# A minibinder against Methanocaldococcus jannaschii thioredoxin

The starting design is a 66-residue helical minibinder that rests its first and third helices against thioredoxin from Methanocaldococcus jannaschii.

Target sequence: MVRVMVVIRIFGTGCPKCNQTYENVKKAVEELGIDAEIVKVTDVNEIAEWVFVTPGVAFDDVIVFEGKIPSVEEIKEELKSYLEGK

Starting binder: SRLLEELKRDARDVVEAFADGRISKEEAIERLLRIGAYYARRGLREEAIEIIERALRSIERVEAAQ

The predicted pose of the binder on its target:
């Protein structure tokens, strides 16, 4: 896959909240039918460069969720908004 | 530096306290401003501005999630 519509980063150390966030992002991407690269960022030092609290989610360079497990519907709405403004 | 790590820790503790519902948004902002002033007087002015700005943005994202 050489070209994607968005890179989605999920920040967390692999705890249940972070795993649930990952599954919700995966489902949102599947439901929208978009071409996304989903990356889990689990290194504490790297996470700290992006967010103060976990779980966190970024679309490309833009942090869109921090400190909650976003629902599939919340992720879909944010993705649609982000991609339309891109 | 040790002082920079203390600044980062102090800011993180405030954002976490707000995210956990232990303090209000107004109190979180007040504490972050005090933290910024404290470290700016100790030679970390640029770092304090950057880290406090990032923390204030995190407060907004956390609030929107609630």
């Amino acid at each position: 896959m050489v070209r994607v519509m968005v890179v989605i980063r999920i920040f967390g150390t692999g705890c249940p909240k972070c795993n649930q966030t990952y599954e919700n992002v995966k489902k949102a991407v599947e439901e929208l039918g978009i071409d996304a690269e989903i990356v889990k960022v689990t290194d504490v030092n790297e996470i700290a460069e992006w967010v103060f609290v976990t779980p966190g989610v970024a679309f490309d360079d833009v942090i869109v969720f921090e400190g909650k497990i976003p629902s599939v519907e919340e992720i879909k709405e944010e993705l649609k908004s982000y991609l339309e403004g891109k | 530096s040790r002082l920079l790590e203390e600044l980062k820790r102090d800011a993180r503790d405030v954002v976490e306290a707000f995210a956990d519902g232990r303090i209000s948004k107004e109190e979180a902002i007040e504490r972050l401003l005090r933290i910024g002033a404290y470290y700016a007087r100790r030679g970390l002015r640029e770092e304090a501005i950057e880290i406090i700005e990032r923390a204030l943005r995190s407060i907004e994202r956390v609030e929107a999630a609630q």

All structures and outcomes here are computed, so each verdict on binding is a prediction from a modeled interface, not a measurement.

The binder's V15 on helix 1 and R54, A55 and S58 on helix 3 gather around F52, an aromatic residue in a target loop. R54 also hydrogen-bonds to the backbone of target A48, and S58 to target E66, on a strand. Farther along helix 3, R61 lies against target I63 and forms a salt bridge with E66, while A65 meets target K68.

Each step places mutations in the incumbent, the best binder so far.

## The target's loop and strand

What happens when helix 3 receives S58H and A65Q?

The design ranks lower, and the starting binder stays. Both mutations enlarge small residues, one beside target F52 and E66, the other beside K68. Crowding is plausible, but the variant has no reliable placement from which to read new contacts.

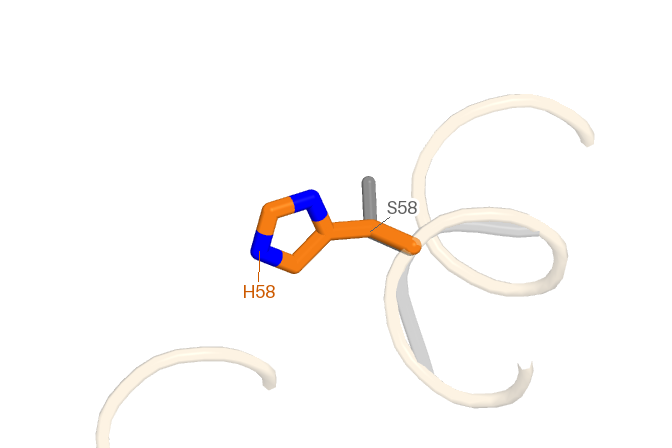
S58H, with the old binder overlaid on the new pose, shows the old side chain in gray and the new in orange, with no target residue (blue in close-ups) near enough to draw. Only one of the repeated predictions is pictured each time, with dashes for its possible hydrogen bonds; the discussion ignores those that don't recur across predictions.

How do R12Y and E16H on helix 1 fare alongside E50R on helix 3?

They rank far higher, and all three carry forward. Where E16 only grazed the target loop, H16 hydrogen-bonds to the backbone of F52 and rests against V53. Position 12 still just brushes F52, and position 50 has no lasting contact before or after. Elsewhere, binder A11, R54 and V62 gain packing with target F52, E49 and V53, respectively. Histidine can donate a hydrogen bond where charged glutamate cannot, making it a plausible contributor, though it is not tested alone.

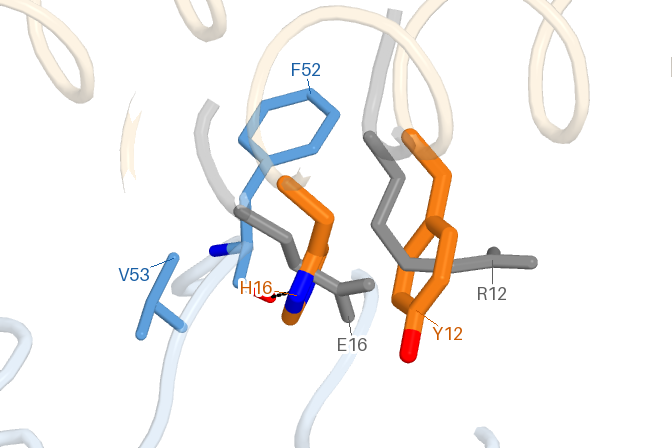
E16H and R12Y are shown with target F52 and V53.

## The binder's surface charge

Where does a design with R34E on helix 2 and R45E on helix 3 land?

It ranks higher and becomes the incumbent. Neither position touches the target consistently, as arginine or as glutamate, although binder V62 gains contact with target E66. The charge reversals might alter long-range electrostatics or helix stability, but the contacts offer little explanation.

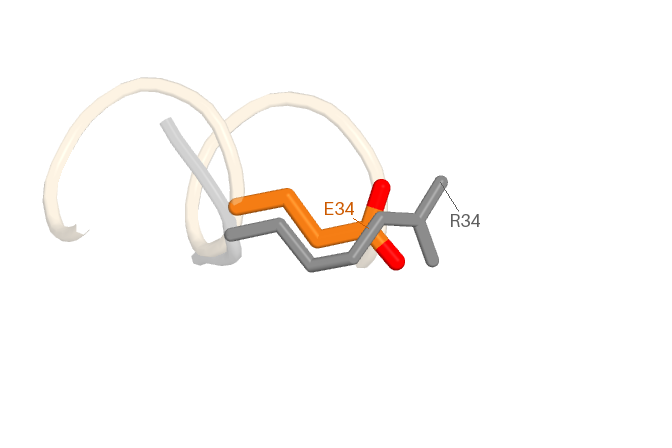
R34E is shown, with no target residue near enough to draw.

## Around target F52

What follows from R50H, A55I and S58V, all on helix 3?

The ranking falls far lower, and the binder's position becomes uncertain. R50 had no lasting contact, but A55 and S58 both lay against target F52. Branched replacements may crowd that ring, and valine lacks the hydroxyl that bonded to target E66.

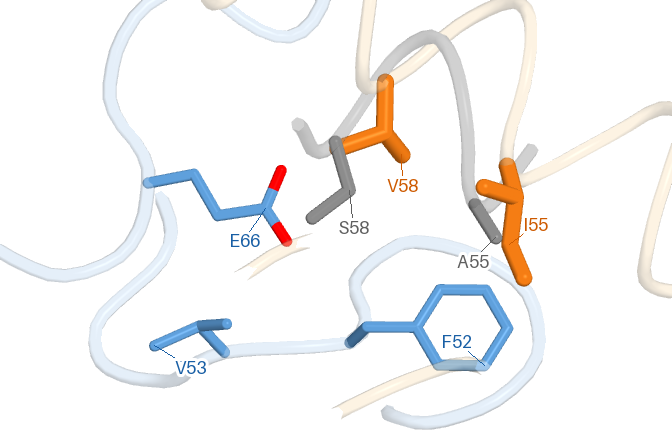
S58V and A55I appear with target F52, V53 and E66.

How does the same helix respond to I51Y and R54M?

This pair ranks higher and joins the incumbent. I51 scarcely reached target F52, whereas Y51 sits against it. M54 preserves arginine's packing with target E49 and F52 while giving up a backbone hydrogen bond, which by now went to E49. An aromatic ring and a flexible nonpolar chain both suit a phenylalanine neighbor, so better enclosure of F52 may explain the gain.

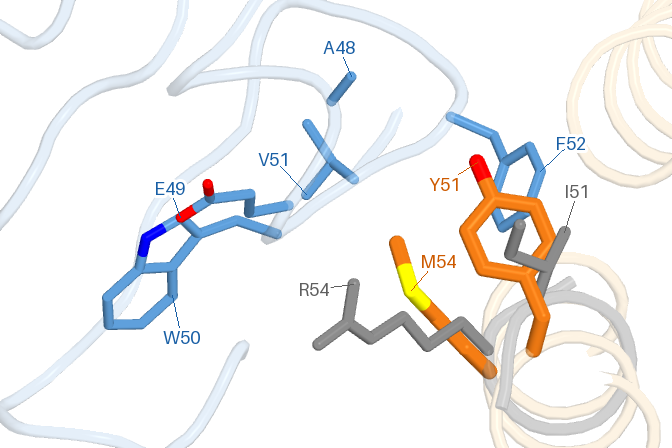
R54M and I51Y appear beside target A48 through F52.

What comes of V15Q and H16R on helix 1, combined with S58V?

The variant ranks far lower, with no dependable binding arrangement. Glutamine puts a polar group where V15 met target F52, arginine replaces the histidine bonded to that residue's backbone, and valine cannot keep serine's bond to target E66. Any of these could contribute.

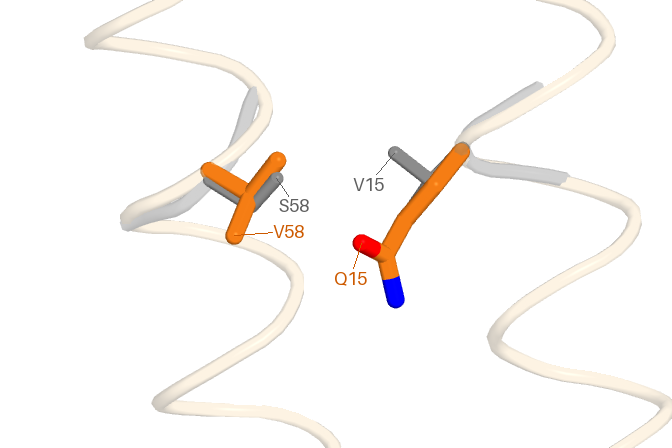
S58V and V15Q are shown with the old binder overlaid on the new pose and no target residue within drawing range.

How do V15K, A55G and S58T compare with the incumbent?

They place far lower. All three original residues touched target F52, and the new contacts cannot be trusted. Lysine brings charge to a nonpolar contact, glycine removes a methyl group and tends to loosen helices, and threonine keeps a hydroxyl but adds a branch.

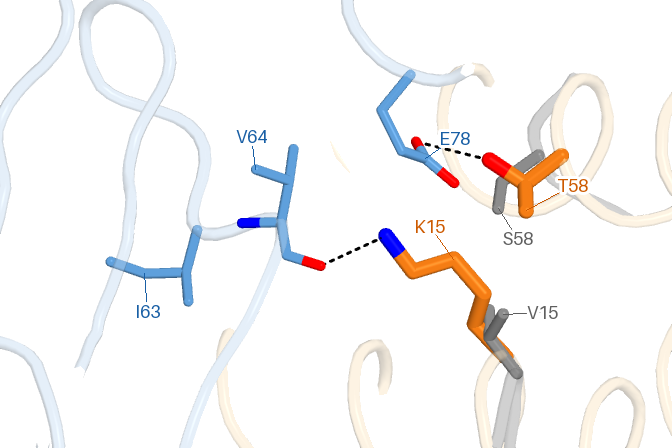
S58T and V15K appear with target I63, V64 and E78, the old binder overlaid on the new pose.

## Along helix 3

What is the effect of pairing A55I with A65H?

The result ranks far lower, and no clear docking emerges. The alanines fitted against target F52 and K68, respectively, where larger side chains may lack room. Binder S58 is untouched, so keeping that serine is not enough to preserve the modeled interface.

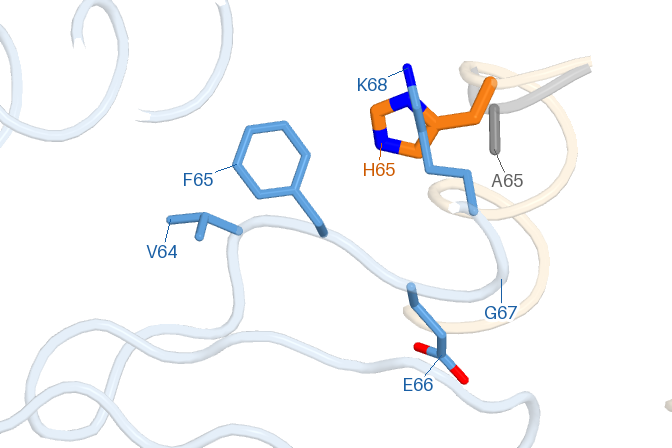
A65H is shown with target V64 through K68.

And if leucine enters twice, as A55L and R61L?

This design also ranks far lower, without a settled pose. Leucine might mimic R61's nonpolar contact with target I63, but it cannot form the salt bridge to E66. At position 55, it adds bulk where alanine met target F52.

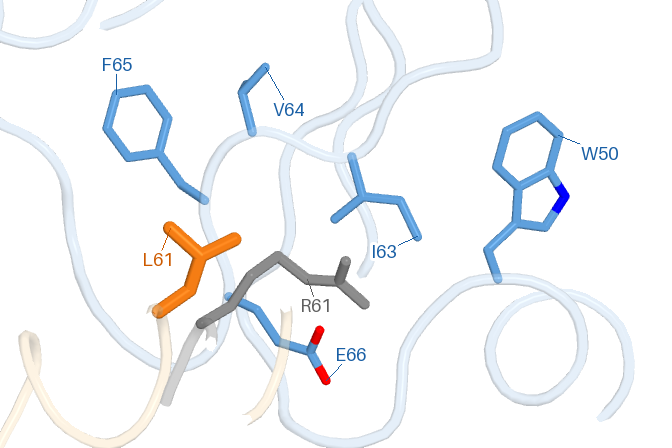
R61L appears with target W50 and I63 through E66.

Where do two reversions, Y12R and M54R, rank when joined by S58T?

They rank far lower, though here the contacts can be read. R12 now presses on target F52, which Y12 only skimmed. R54 trades methionine's packing for hydrogen bonds to the backbone of target E49 and W50. T58 keeps the F52 contact and the E66 bond, and also leans on E66. However, binder A11 loses its packing with F52, and H16 and V62 lose theirs with target V53. Added hydrogen bonds apparently fail to offset the looser fit.

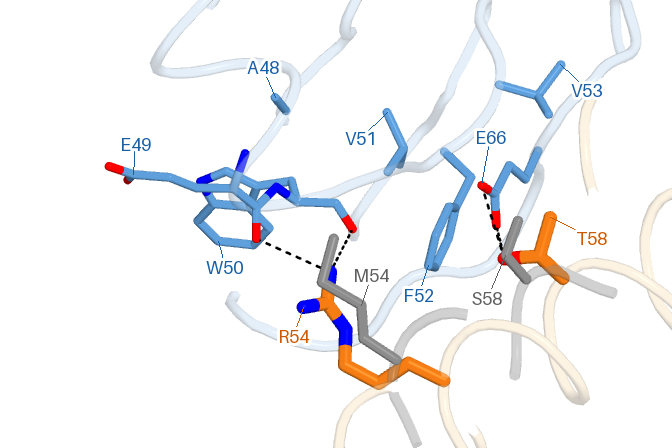
M54R and S58T are drawn with target A48 through V53 and E66.

What if M54R is paired only with S58V?

Far lower is again the verdict, and the binder cannot be placed with confidence. Arginine returns charge to methionine's site beside target E49 and F52, while valine removes the hydroxyl that reached E66. This step alone cannot separate the two effects.

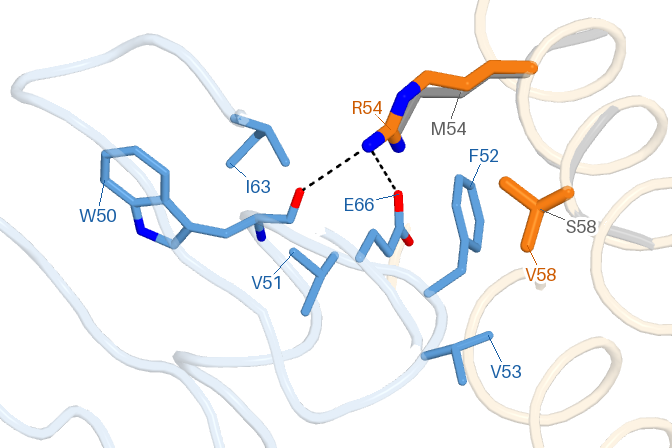
M54R and S58V appear with target W50 through V53, I63 and E66, the old binder overlaid on the new pose.

How does the end of helix 3 take R61T and V62Y?

The design drops far lower, with an uncertain pose. Threonine is short and uncharged, so it cannot reproduce R61's salt bridge to target E66 and may miss I63. Tyrosine may be too large for valine's place against target V53 and E66.

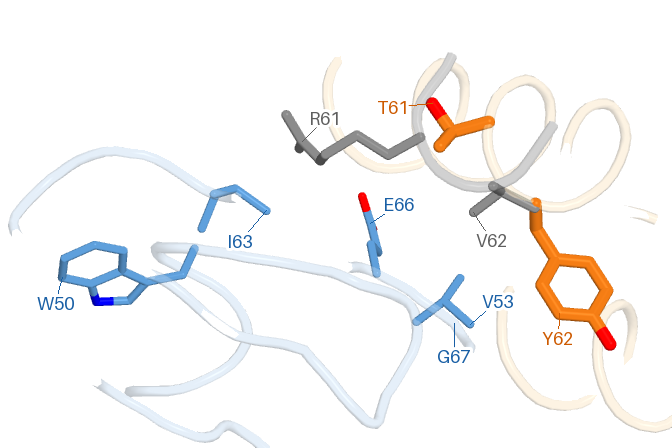
V62Y and R61T are shown with target W50, V53, I63, E66 and G67.

## Where helices 1 and 3 flank the loop

What does Y12W do together with M54R?

The ranking is about level, so the incumbent stays. Tryptophan, like tyrosine, only grazes target F52. R54 exchanges methionine's packing for backbone hydrogen bonds to target A48 and E49, and binder A11 loses its F52 contact. Unless W12 is compensating, arginine at 54 costs little. That points toward Y51 in the earlier gain with R54M, and toward the accompanying mutations in the losses with M54R.

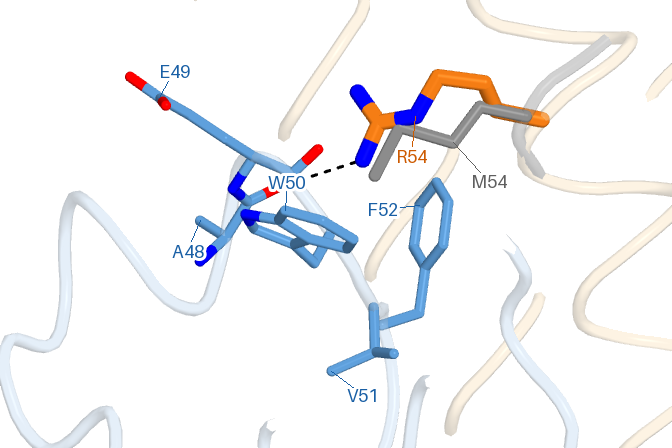
M54R is drawn beside target A48 through F52.

How does R2E on helix 1 fare with Y51I and S58V?

The trio ranks far lower and yields no trustworthy placement. R2 had no lasting target contact. The likelier causes are the loss of Y51's ring beside target F52 and of S58's hydrogen bond to target E66.

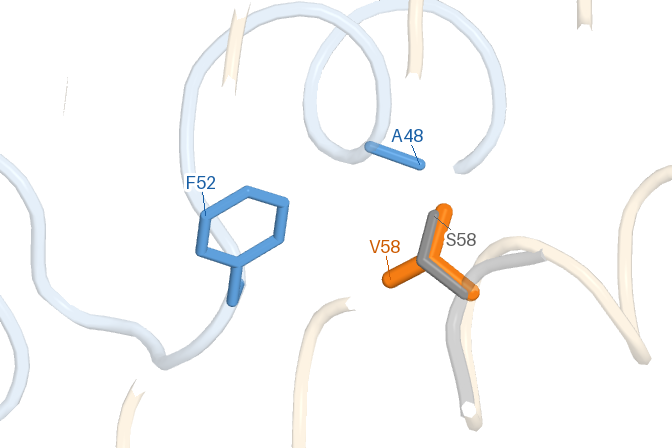
S58V appears with target A48 and F52, the old binder overlaid on the new pose.

What results from V15M, S58Y and V62H?

The variant lands far lower, its contacts unresolved. Each mutation enlarges a residue that already touched the target: V15 at F52, S58 at F52 and E66, and V62 at V53 and E66. The added bulk may keep the helices from seating.

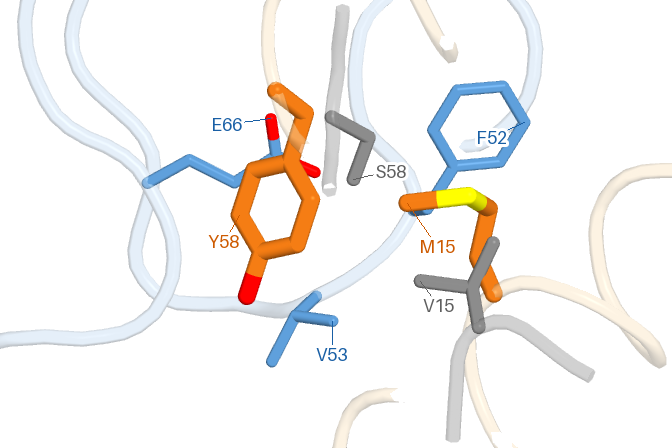
S58Y and V15M are shown with target F52, V53 and E66.

## The whole interface

The best design carries R12Y, E16H, R34E, R45E, E50R, I51Y and R54M. It ranks far higher than the start, and its interface is predicted with confidence.

Final binder: SRLLEELKRDAYDVVHAFADGRISKEEAIERLLEIGAYYARRGLEEEAIRYIEMALRSIERVEAAQ

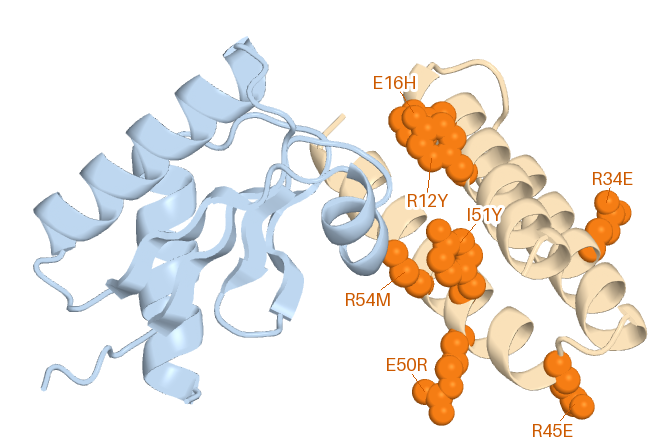
The final complex shows the target in pale blue and the binder in pale orange, with side chains that differ from the start as orange spheres.

The predictions favor a binder that surrounds target F52 with largely nonpolar side chains: compact A11, V15 and A55, aromatic Y51, and M54, where arginine also seems tolerated. Binder H16 adds a hydrogen bond to the loop's backbone and, with V62, covers target V53. At target E66, they favor a small hydrogen-bond donor at binder position 58 and a long, positive side chain at 61, with compact V62 alongside and A65 against target K68.

The predictions disfavor polar or larger residues at binder position 15, bulk or glycine at 55, an uncharged residue at 61, and enlargement at 62 or 65. Every design that replaces S58 ranks lower, even with threonine. These mutations always come in combinations, so each individual preference is an inference, but together they favor close packing around the target's F52 with both polar links to its E66 intact.